The target is a DUF3168 domain-containing protein from Methylobacterium: MASLDLGEPVGHAVLARLATDPDLRTLIHGRVRDYVRAGEDWPFLRLDPVETTPYEAEGWTGCTCRITVHAFARGERGTTAIQRLAAAAAAALDEADLTLSRGQLLWIAHERSLYVPEPQGPASWHGILRFTAVAIA

The starting design is a minibinder of 78 residues: MEDEYEEELKGLKVKIRRNPINKSLIRLTLDASEVESEEEIREVVREFLEQNNLELSGFHILPFKDKIRAFLAVTPAQ

The two are predicted to dock like this:
């Protein structure tokens, strides 16, 4: 049963998609991380480690993935900047066809977005984007 | 077959999409309001397979908003 956990290939494919999507490149210029980087220029995206649970269906084995993308943006008023960044990130991943280094992506869907003001900075917003995906061996 | 098209199967309107990365993976999408049971979905799948001379090797049904999606892994029938 080794290597049925497809979280790592899914995470790398998500990271690559977010880094190369044309609309996102105009907003974040490739600033997509899977780690916390001190002094990161805003706006940017950060991907959490992909959470997996076993997935089994008729004729298939694999994993269900819970994917969290963090977005950070500043604006002078309201939430326009963070909502635009989050919408672009959701559009890049929702229903995307992603090539995995191992296994195959069956589907990925955007579930929800939440927006939280950053307490230490005026007009600074943190977006939390959640996706679900299924990958099969 | 085409990568994406619509067809009537068992009297139901079905949207068919072949995965552009793995051509053996197919998604059928039905309006959830027009489907009363999983058995009806399986009848649609069976008709699709017969019409396209395919065998089923993997299958999963997913309700999604106002739709039902059936994901199929297929191979040519012999």
């Amino acid at each position: 049963m080794a290597s049925l956990d497809l979280g790592e290939p899914v995470g790398h494919a998500v990271l690559a998609r977010l880094a190369t999507d044309p609309d996102l490149r105009t907003l974040i210029h490739g600033r997509v991380r899977d780690y916390v980087r001190a002094g990161e220029d805003w706006p940017f995206l950060r991907l959490d480690p992909v959470e997996t649970t076993p997935y089994e269906a008729e004729g298939w084995t694999g994993c269900t993935c819970r994917i969290t993308v963090h977005a950070f943006a500043r604006g002078e008023r309201g939430t326009t900047a963070i909502q635009r960044l989050a919408a672009a990130a959701a559009a890049a991943l929702d229903e995307a066809d992603l090539t995995l280094s191992r296994g195959q992506l069956l589907w990925i869907a955007h579930e929800r977005s939440l927006y939280v003001p950053e307490p230490q900075g005026p007009a600074s917003w943190h977006g939390i984007l959640r996706f679900t995906a299924v990958a099969i061996a | 077959m085409e990568d994406e098209y619509e067809e009537e199967l068992k009297g139901l309107k079905v949207k068919i999409r072949r995965n552009p990365i793995n051509k053996s993976l197919i998604r059928l999408t039905l309006d959830a309001s027009e489907v009363e049971s999983e058995e009806e979905i399986r009848e649609v799948v069976r008709e699709f397979l017969e019409q396209n001379n395919l065998e089923l090797s993997g299958f999963h049904i997913l309700p999604f908003k106002d739709k039902i999606r059936a994901f199929l892994a297929v191979t040519p029938a012999q």

The site lies mostly on the target's strands, where Tyr55, Trp60, Leu106 and Trp107 form a largely hydrophobic surface. The target also presents acidic groups: Glu58 on a strand, and Glu95 and Asp97 in a loop. The binder meets this surface mainly with its own strands and a loop containing Pro20, Ile21 and Asn22.

Every structure and binding outcome here is a computational prediction, not a measurement. Each trial mutates the best design so far, called the reference, and is compared with it.

## Trial 1: Arg17 to Tyr, Ile21 to Leu, Leu72 to Phe

In the starting binder, Arg17 forms a salt bridge with target Asp97, Ile21 rests against target Asp97, Leu98 and Thr99, and Leu72 only grazes target Trp60. Together, the mutations are predicted to weaken binding greatly, and they are dropped.

Tyr17 touches and hydrogen-bonds to Asp97 but offers no positive charge, Leu21 loses Thr99, and Phe72 stays marginal. The lost charge pair or the altered loop fit could be responsible, but the trial cannot separate them.

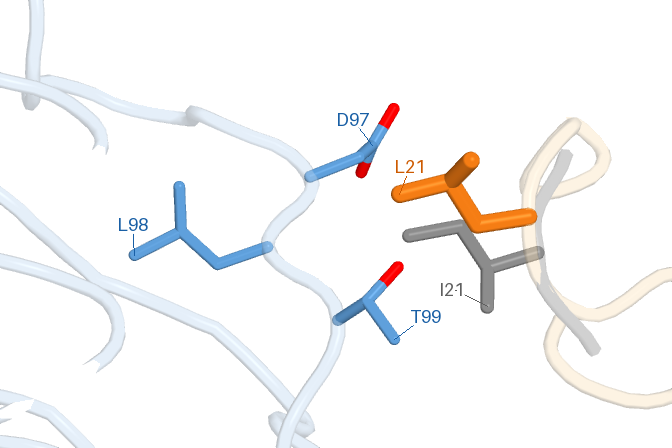
Ile21 to Leu beside target Asp97, Leu98 and Thr99, with the old side chain gray, the new one orange and target residues blue. Dashes in these pictures mark polar contacts in a single prediction; some don't hold up in repeat predictions, and the text doesn't count them.

## Trial 2: Gly58 to Leu

Binder Gly58, on strand 4, makes only faint contact with target Glu58, Gly59 and Trp60. Leucine here is predicted to impair binding severely, so the reference stands. The mutant cannot be placed reliably on the target, which leaves no new contacts to inspect. Possibly a side chain here obstructs the close approach of the two backbones.

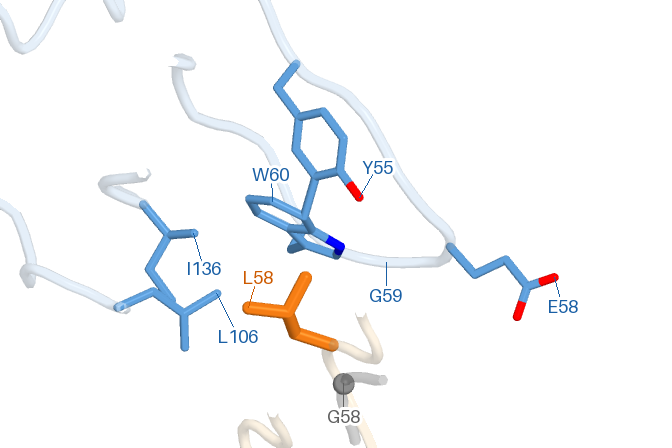
Gly58 to Leu, with target residues including Glu58, Gly59 and Trp60.

## Trial 3: Ala73 to Gly

On binder strand 5, Ala73 lies against target Trp60. Removing its methyl group is predicted to strengthen binding, and Gly73 enters the reference.

Glycine hardly reaches Trp60, but binder Leu25 now settles against that ring. A smaller residue may help by letting a neighbor pack more closely.

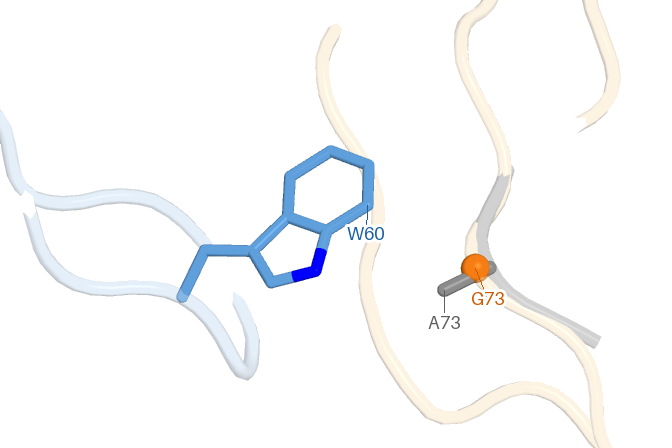
Ala73 to Gly next to target Trp60.

## Trial 4: Phe59 to Tyr

Binder Phe59 touches target Glu58, and their backbones share a hydrogen bond. Predicted binding is essentially unchanged with tyrosine, so Phe59 stays. Tyr59 makes the same contacts, as is reasonable when the hydrogen bond uses main-chain atoms common to both residues.

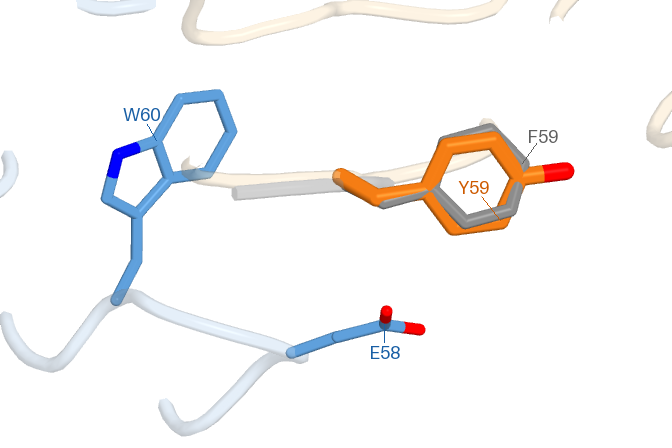
Phe59 to Tyr, with target Glu58 and Trp60.

## Trial 5: Asn22 to Gln

In the binder's loop, Asn22 leans on target Gln104 and hydrogen-bonds to it. Lengthening the amide is predicted to make little difference to binding, and the mutation is not kept. Gln22 still touches Gln104 without the hydrogen bond, while binder Asn19 gains one to target Asp97. The loss and gain may offset each other.

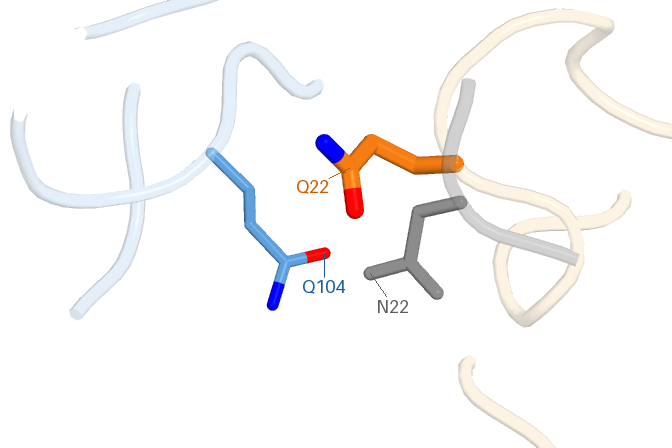
Asn22 to Gln beside target Gln104.

## Trial 6: Gly58 to Val

Valine puts a short, branched side chain on binder position 58, where glycine skims target Glu58, Gly59 and Trp60. It is predicted to weaken binding sharply, and glycine remains.

Again no dependable bound arrangement emerges. The similar results for valine and leucine suggest that there is little room beside the backbone hydrogen bond made by binder residue 59.

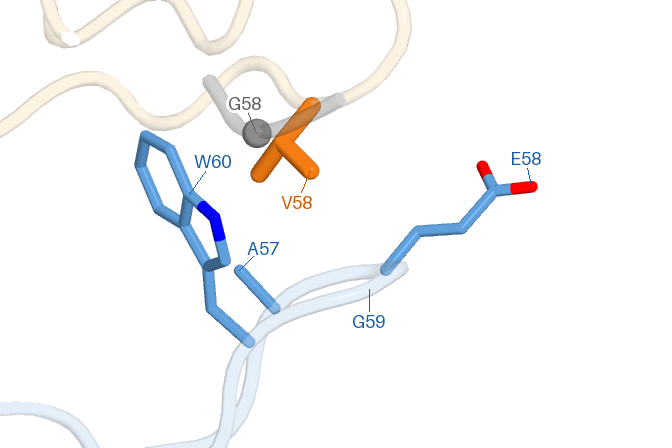
Gly58 to Val, with target Ala57, Glu58, Gly59 and Trp60.

## Trial 7: Ser57 to Thr, His60 to Lys, Leu62 to His

All three positions lie on binder strand 4. Ser57 brushes target Glu58 and Gly59, His60 contacts target Tyr55 and Trp60 and hydrogen-bonds to the tyrosine, and Leu62 sits against target Trp107. The combination is predicted to improve binding and becomes the reference.

Thr57 remains peripheral, and Lys60 lies against target Ala57. His62 keeps the Trp107 contact while also touching Tyr55 and taking over the hydrogen bond to it. A polar ring may suit this spot between two aromatic residues, although no single mutation can be given the credit.

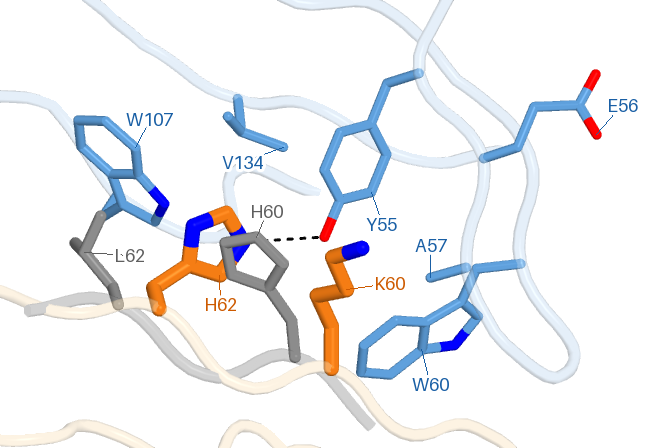
His60 to Lys and Leu62 to His, with target residues including Tyr55, Ala57, Trp60 and Trp107.

## Trial 8: Ile21 to His

Binder Ile21 nestles against Asp97, Leu98 and Thr99 in the target's loop. Histidine is predicted to impair binding substantially and is discarded.

His21 touches Asp97 and hydrogen-bonds to its backbone and to Thr99, but the packing against Leu98 and Thr99 disappears. Nonpolar fit probably matters more here, since polar groups must give up bonds to water before they bond to each other.

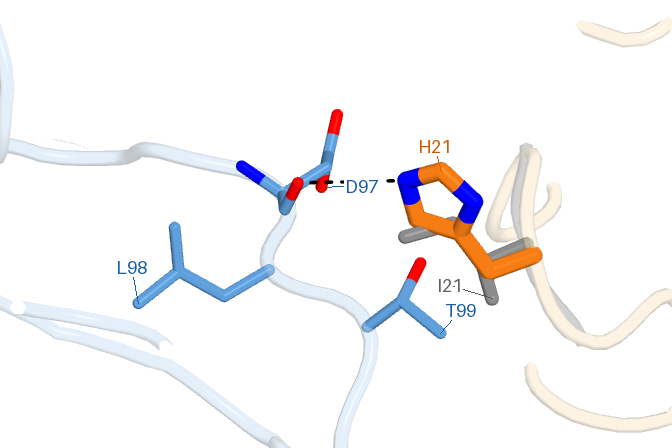
Ile21 to His beside target Asp97, Leu98 and Thr99.

## Trial 9: Arg69 to His

From binder strand 5, Arg69 forms a salt bridge with target Glu95. The change to histidine is predicted to strengthen binding, and it is carried forward.

His69 exchanges the salt bridge for contact with target Trp107. Binder Arg27 also reaches Trp107, and binder Lys60 gains target Trp60 and Val134, while binder Asn22 retains only its hydrogen bond to target Gln104. Better coverage of the hydrophobic surface seems to outweigh the lost charge pair.

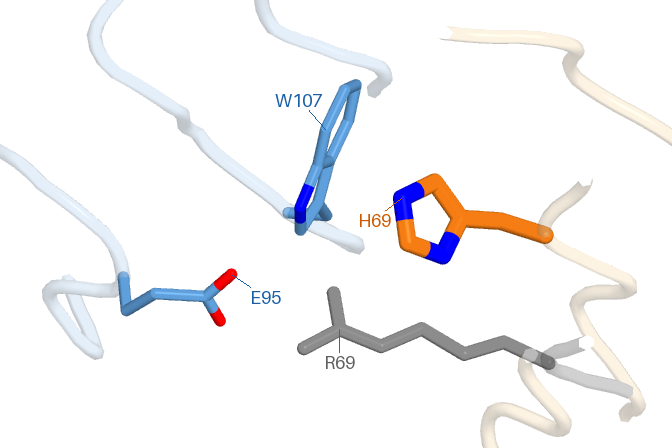
Arg69 to His, with target Glu95 and Trp107.

## Trial 10: Asn22 to Ser

Binder Asn22 now meets target Gln104 through a hydrogen bond alone. With serine, binding is predicted to stay about level, and the reference is unchanged. Ser22 preserves the bond, and binder Leu25 picks up contact with Gln104. A small hydroxyl group apparently serves as well as the amide.

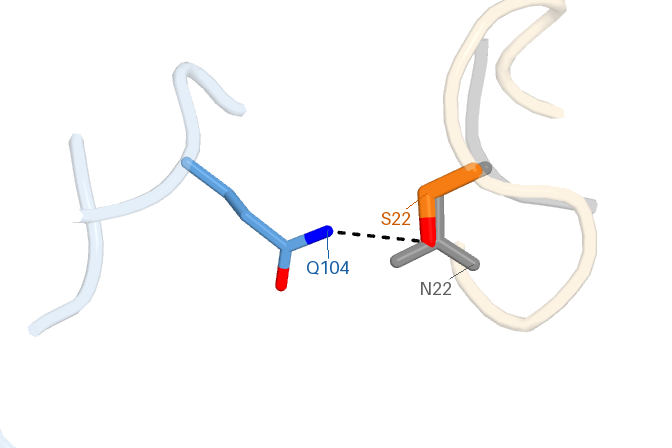
Asn22 to Ser next to target Gln104.

## Trial 11: Leu25 to Tyr

Leu25, on binder strand 3, rests on target Trp60 and Leu106. Tyrosine is predicted neither to improve nor to impair binding appreciably, so leucine stays. The larger ring keeps those partners and extends to target Gln104 and Ile136. The contacts do not explain why this wider reach brings no benefit.

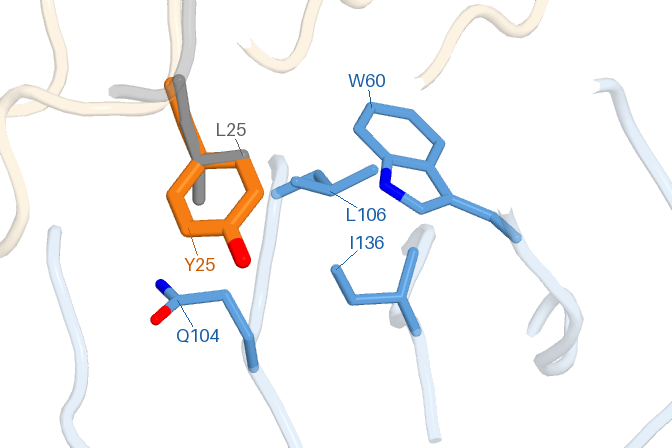
Leu25 to Tyr among target Trp60, Gln104, Leu106 and Ile136.

## Trial 12: Phe64 to Leu

In the reference, Phe64 on binder strand 4 spans target Trp107, Ala109, Glu111 and Thr132. Replacing it with leucine is predicted to weaken binding greatly, and phenylalanine is retained.

Leu64 finds no lasting partner. In addition, binder Arg27 loses target Trp107, and binder Lys60 and His62 lose target Val134. The broad ring probably helps seat this whole side of the binder, a job for which leucine seems too short.

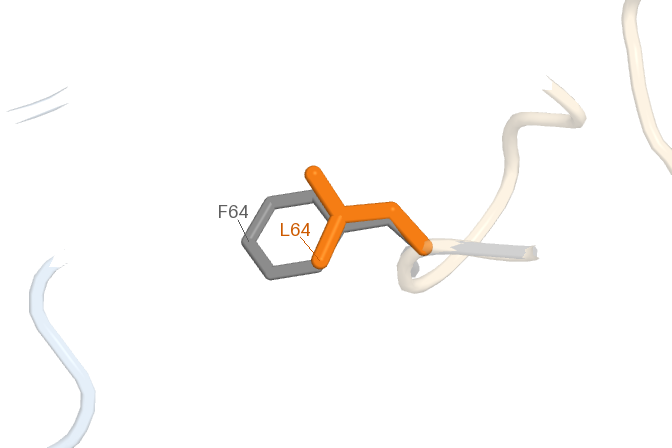
Phe64 to Leu, with the old binder laid onto the new pose and no target residue near enough to be drawn.

## Trial 13: Arg27 to Gln

Binder Arg27 pairs its charge with target Glu95 and lies along target Trp107. Glutamine is predicted to leave binding much as it is, and Arg27 remains.

Gln27 only glances off target Leu106 and Trp107, and binder Phe59 loses its packing against target Glu58. Together with trial 9, this suggests that salt bridges to Glu95 contribute little.

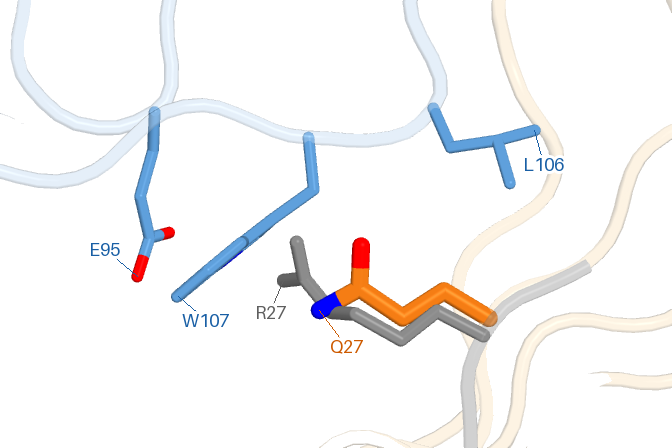
Arg27 to Gln, with target Glu95, Leu106 and Trp107.

## Trial 14: Arg17 to Phe, Leu25 to Tyr, Lys65 to Asn

Binder Arg17 makes its salt bridge to target Asp97, and Leu25 contacts target Trp60 and Leu106. Lys65, in a binder loop, touches target Glu111 and hydrogen-bonds to the backbone of target His110 and Glu111. This set is predicted to impair binding severely and is not adopted.

Phe17 scarcely meets Asp97, Asn65 has no stable contact, and binder Asn22 loses its hydrogen bond to target Gln104. Tyr25 reaches the same residues as in trial 11, where it is neutral alone. The lost interactions of Arg17, Lys65 or both are therefore the likelier cause.

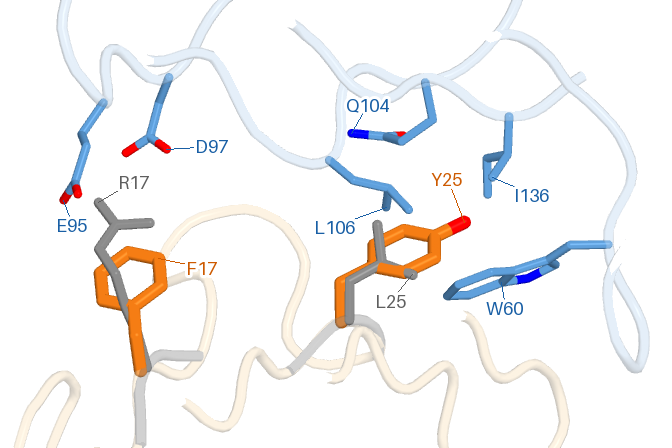
Leu25 to Tyr and Arg17 to Phe, with target residues including Trp60, Asp97, Gln104 and Leu106.

## Trial 15: Pro20 to Leu

Pro20, in the binder's loop, sits against target Asp97. Leucine is predicted to weaken binding by a wide margin, so proline stays.

Leu20 still touches Asp97 and hydrogen-bonds to it through its own backbone. Binder Asn19 also engages Asp97, and binder Arg17 bonds to the backbone of target Glu95. However, binder Arg27 loses target Trp107, and binder Lys60 loses target Trp60 and Val134. Proline restricts the backbone, and may hold the loop in a shape that lets the strands pack well.

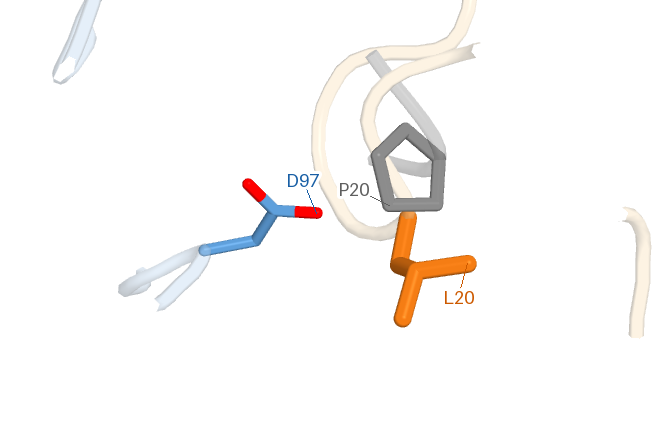
Pro20 to Leu beside target Asp97.

## Trial 16: Phe59 to Leu

Binder Phe59 lies against target Glu58, joined to it by a hydrogen bond between backbones. Predicted binding hardly moves with leucine, and the reference holds. Leu59 gives up the packing but keeps the bond. As with tyrosine, the main chain appears to supply the important interaction.

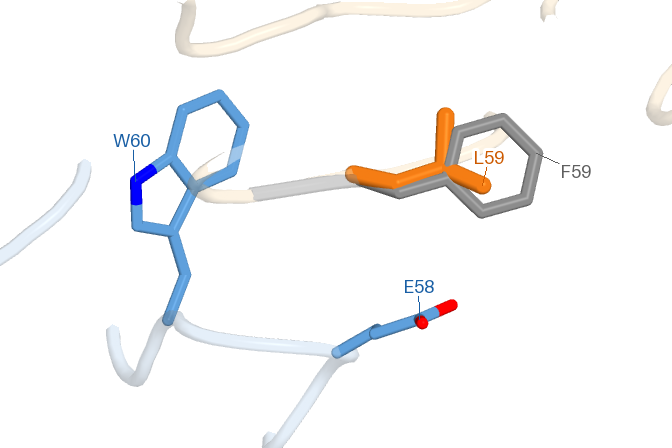
Phe59 to Leu, with target Glu58 and Trp60.

## The final design and what the target wants

The best design overall is the reference from trial 9: MEDEYEEELKGLKVKIRRNPINKSLIRLTLDASEVESEEEIREVVREFLEQNNLELTGFKIHPFKDKIHAFLGVTPAQ

It carries Ser57 to Thr, His60 to Lys, Leu62 to His, Arg69 to His and Ala73 to Gly. Together these are predicted to strengthen binding greatly over the start, and the interface is modelled with confidence.

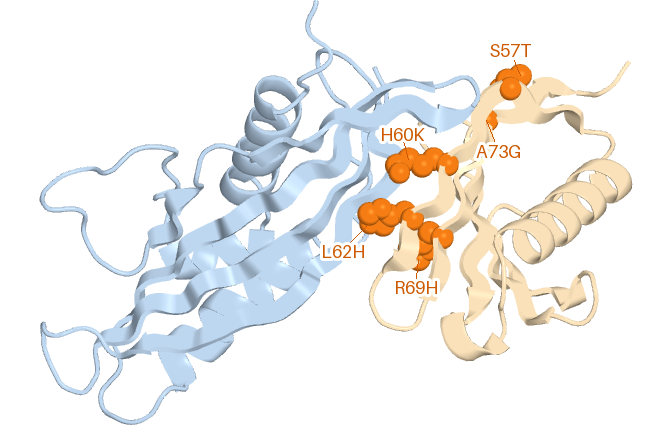
The whole final complex, with the target pale blue, the binder pale orange and side chains that differ from the start as orange spheres.

The predictions favor close coverage of target Trp60, Leu106, Trp107 and Val134. Binder Leu25, Lys60, His62, Phe64, His69 and Phe71 provide it, though Phe71 is untested and Lys60 and His62 are tested only within a group. Position 64 favors an aromatic ring over leucine, and position 69 favors histidine over arginine. Glycine is preferred at binder positions 58 and 73, probably to allow a close approach, and branched side chains at 58 are best avoided.

Around this center, the predictions favor rigid Pro20 and aliphatic Ile21 against the target's Asp97 loop. They also support keeping the binder's basic Arg17 and Lys65, although that evidence comes only from combined mutations. Binder positions 22, 25, 27 and 59 tolerate the replacements tried singly, with 59 always keeping its backbone bond to target Glu58. Salt bridges to target Glu95 appear dispensable, whereas giving up nonpolar packing for extra hydrogen bonds at the target's loop is predicted to weaken binding.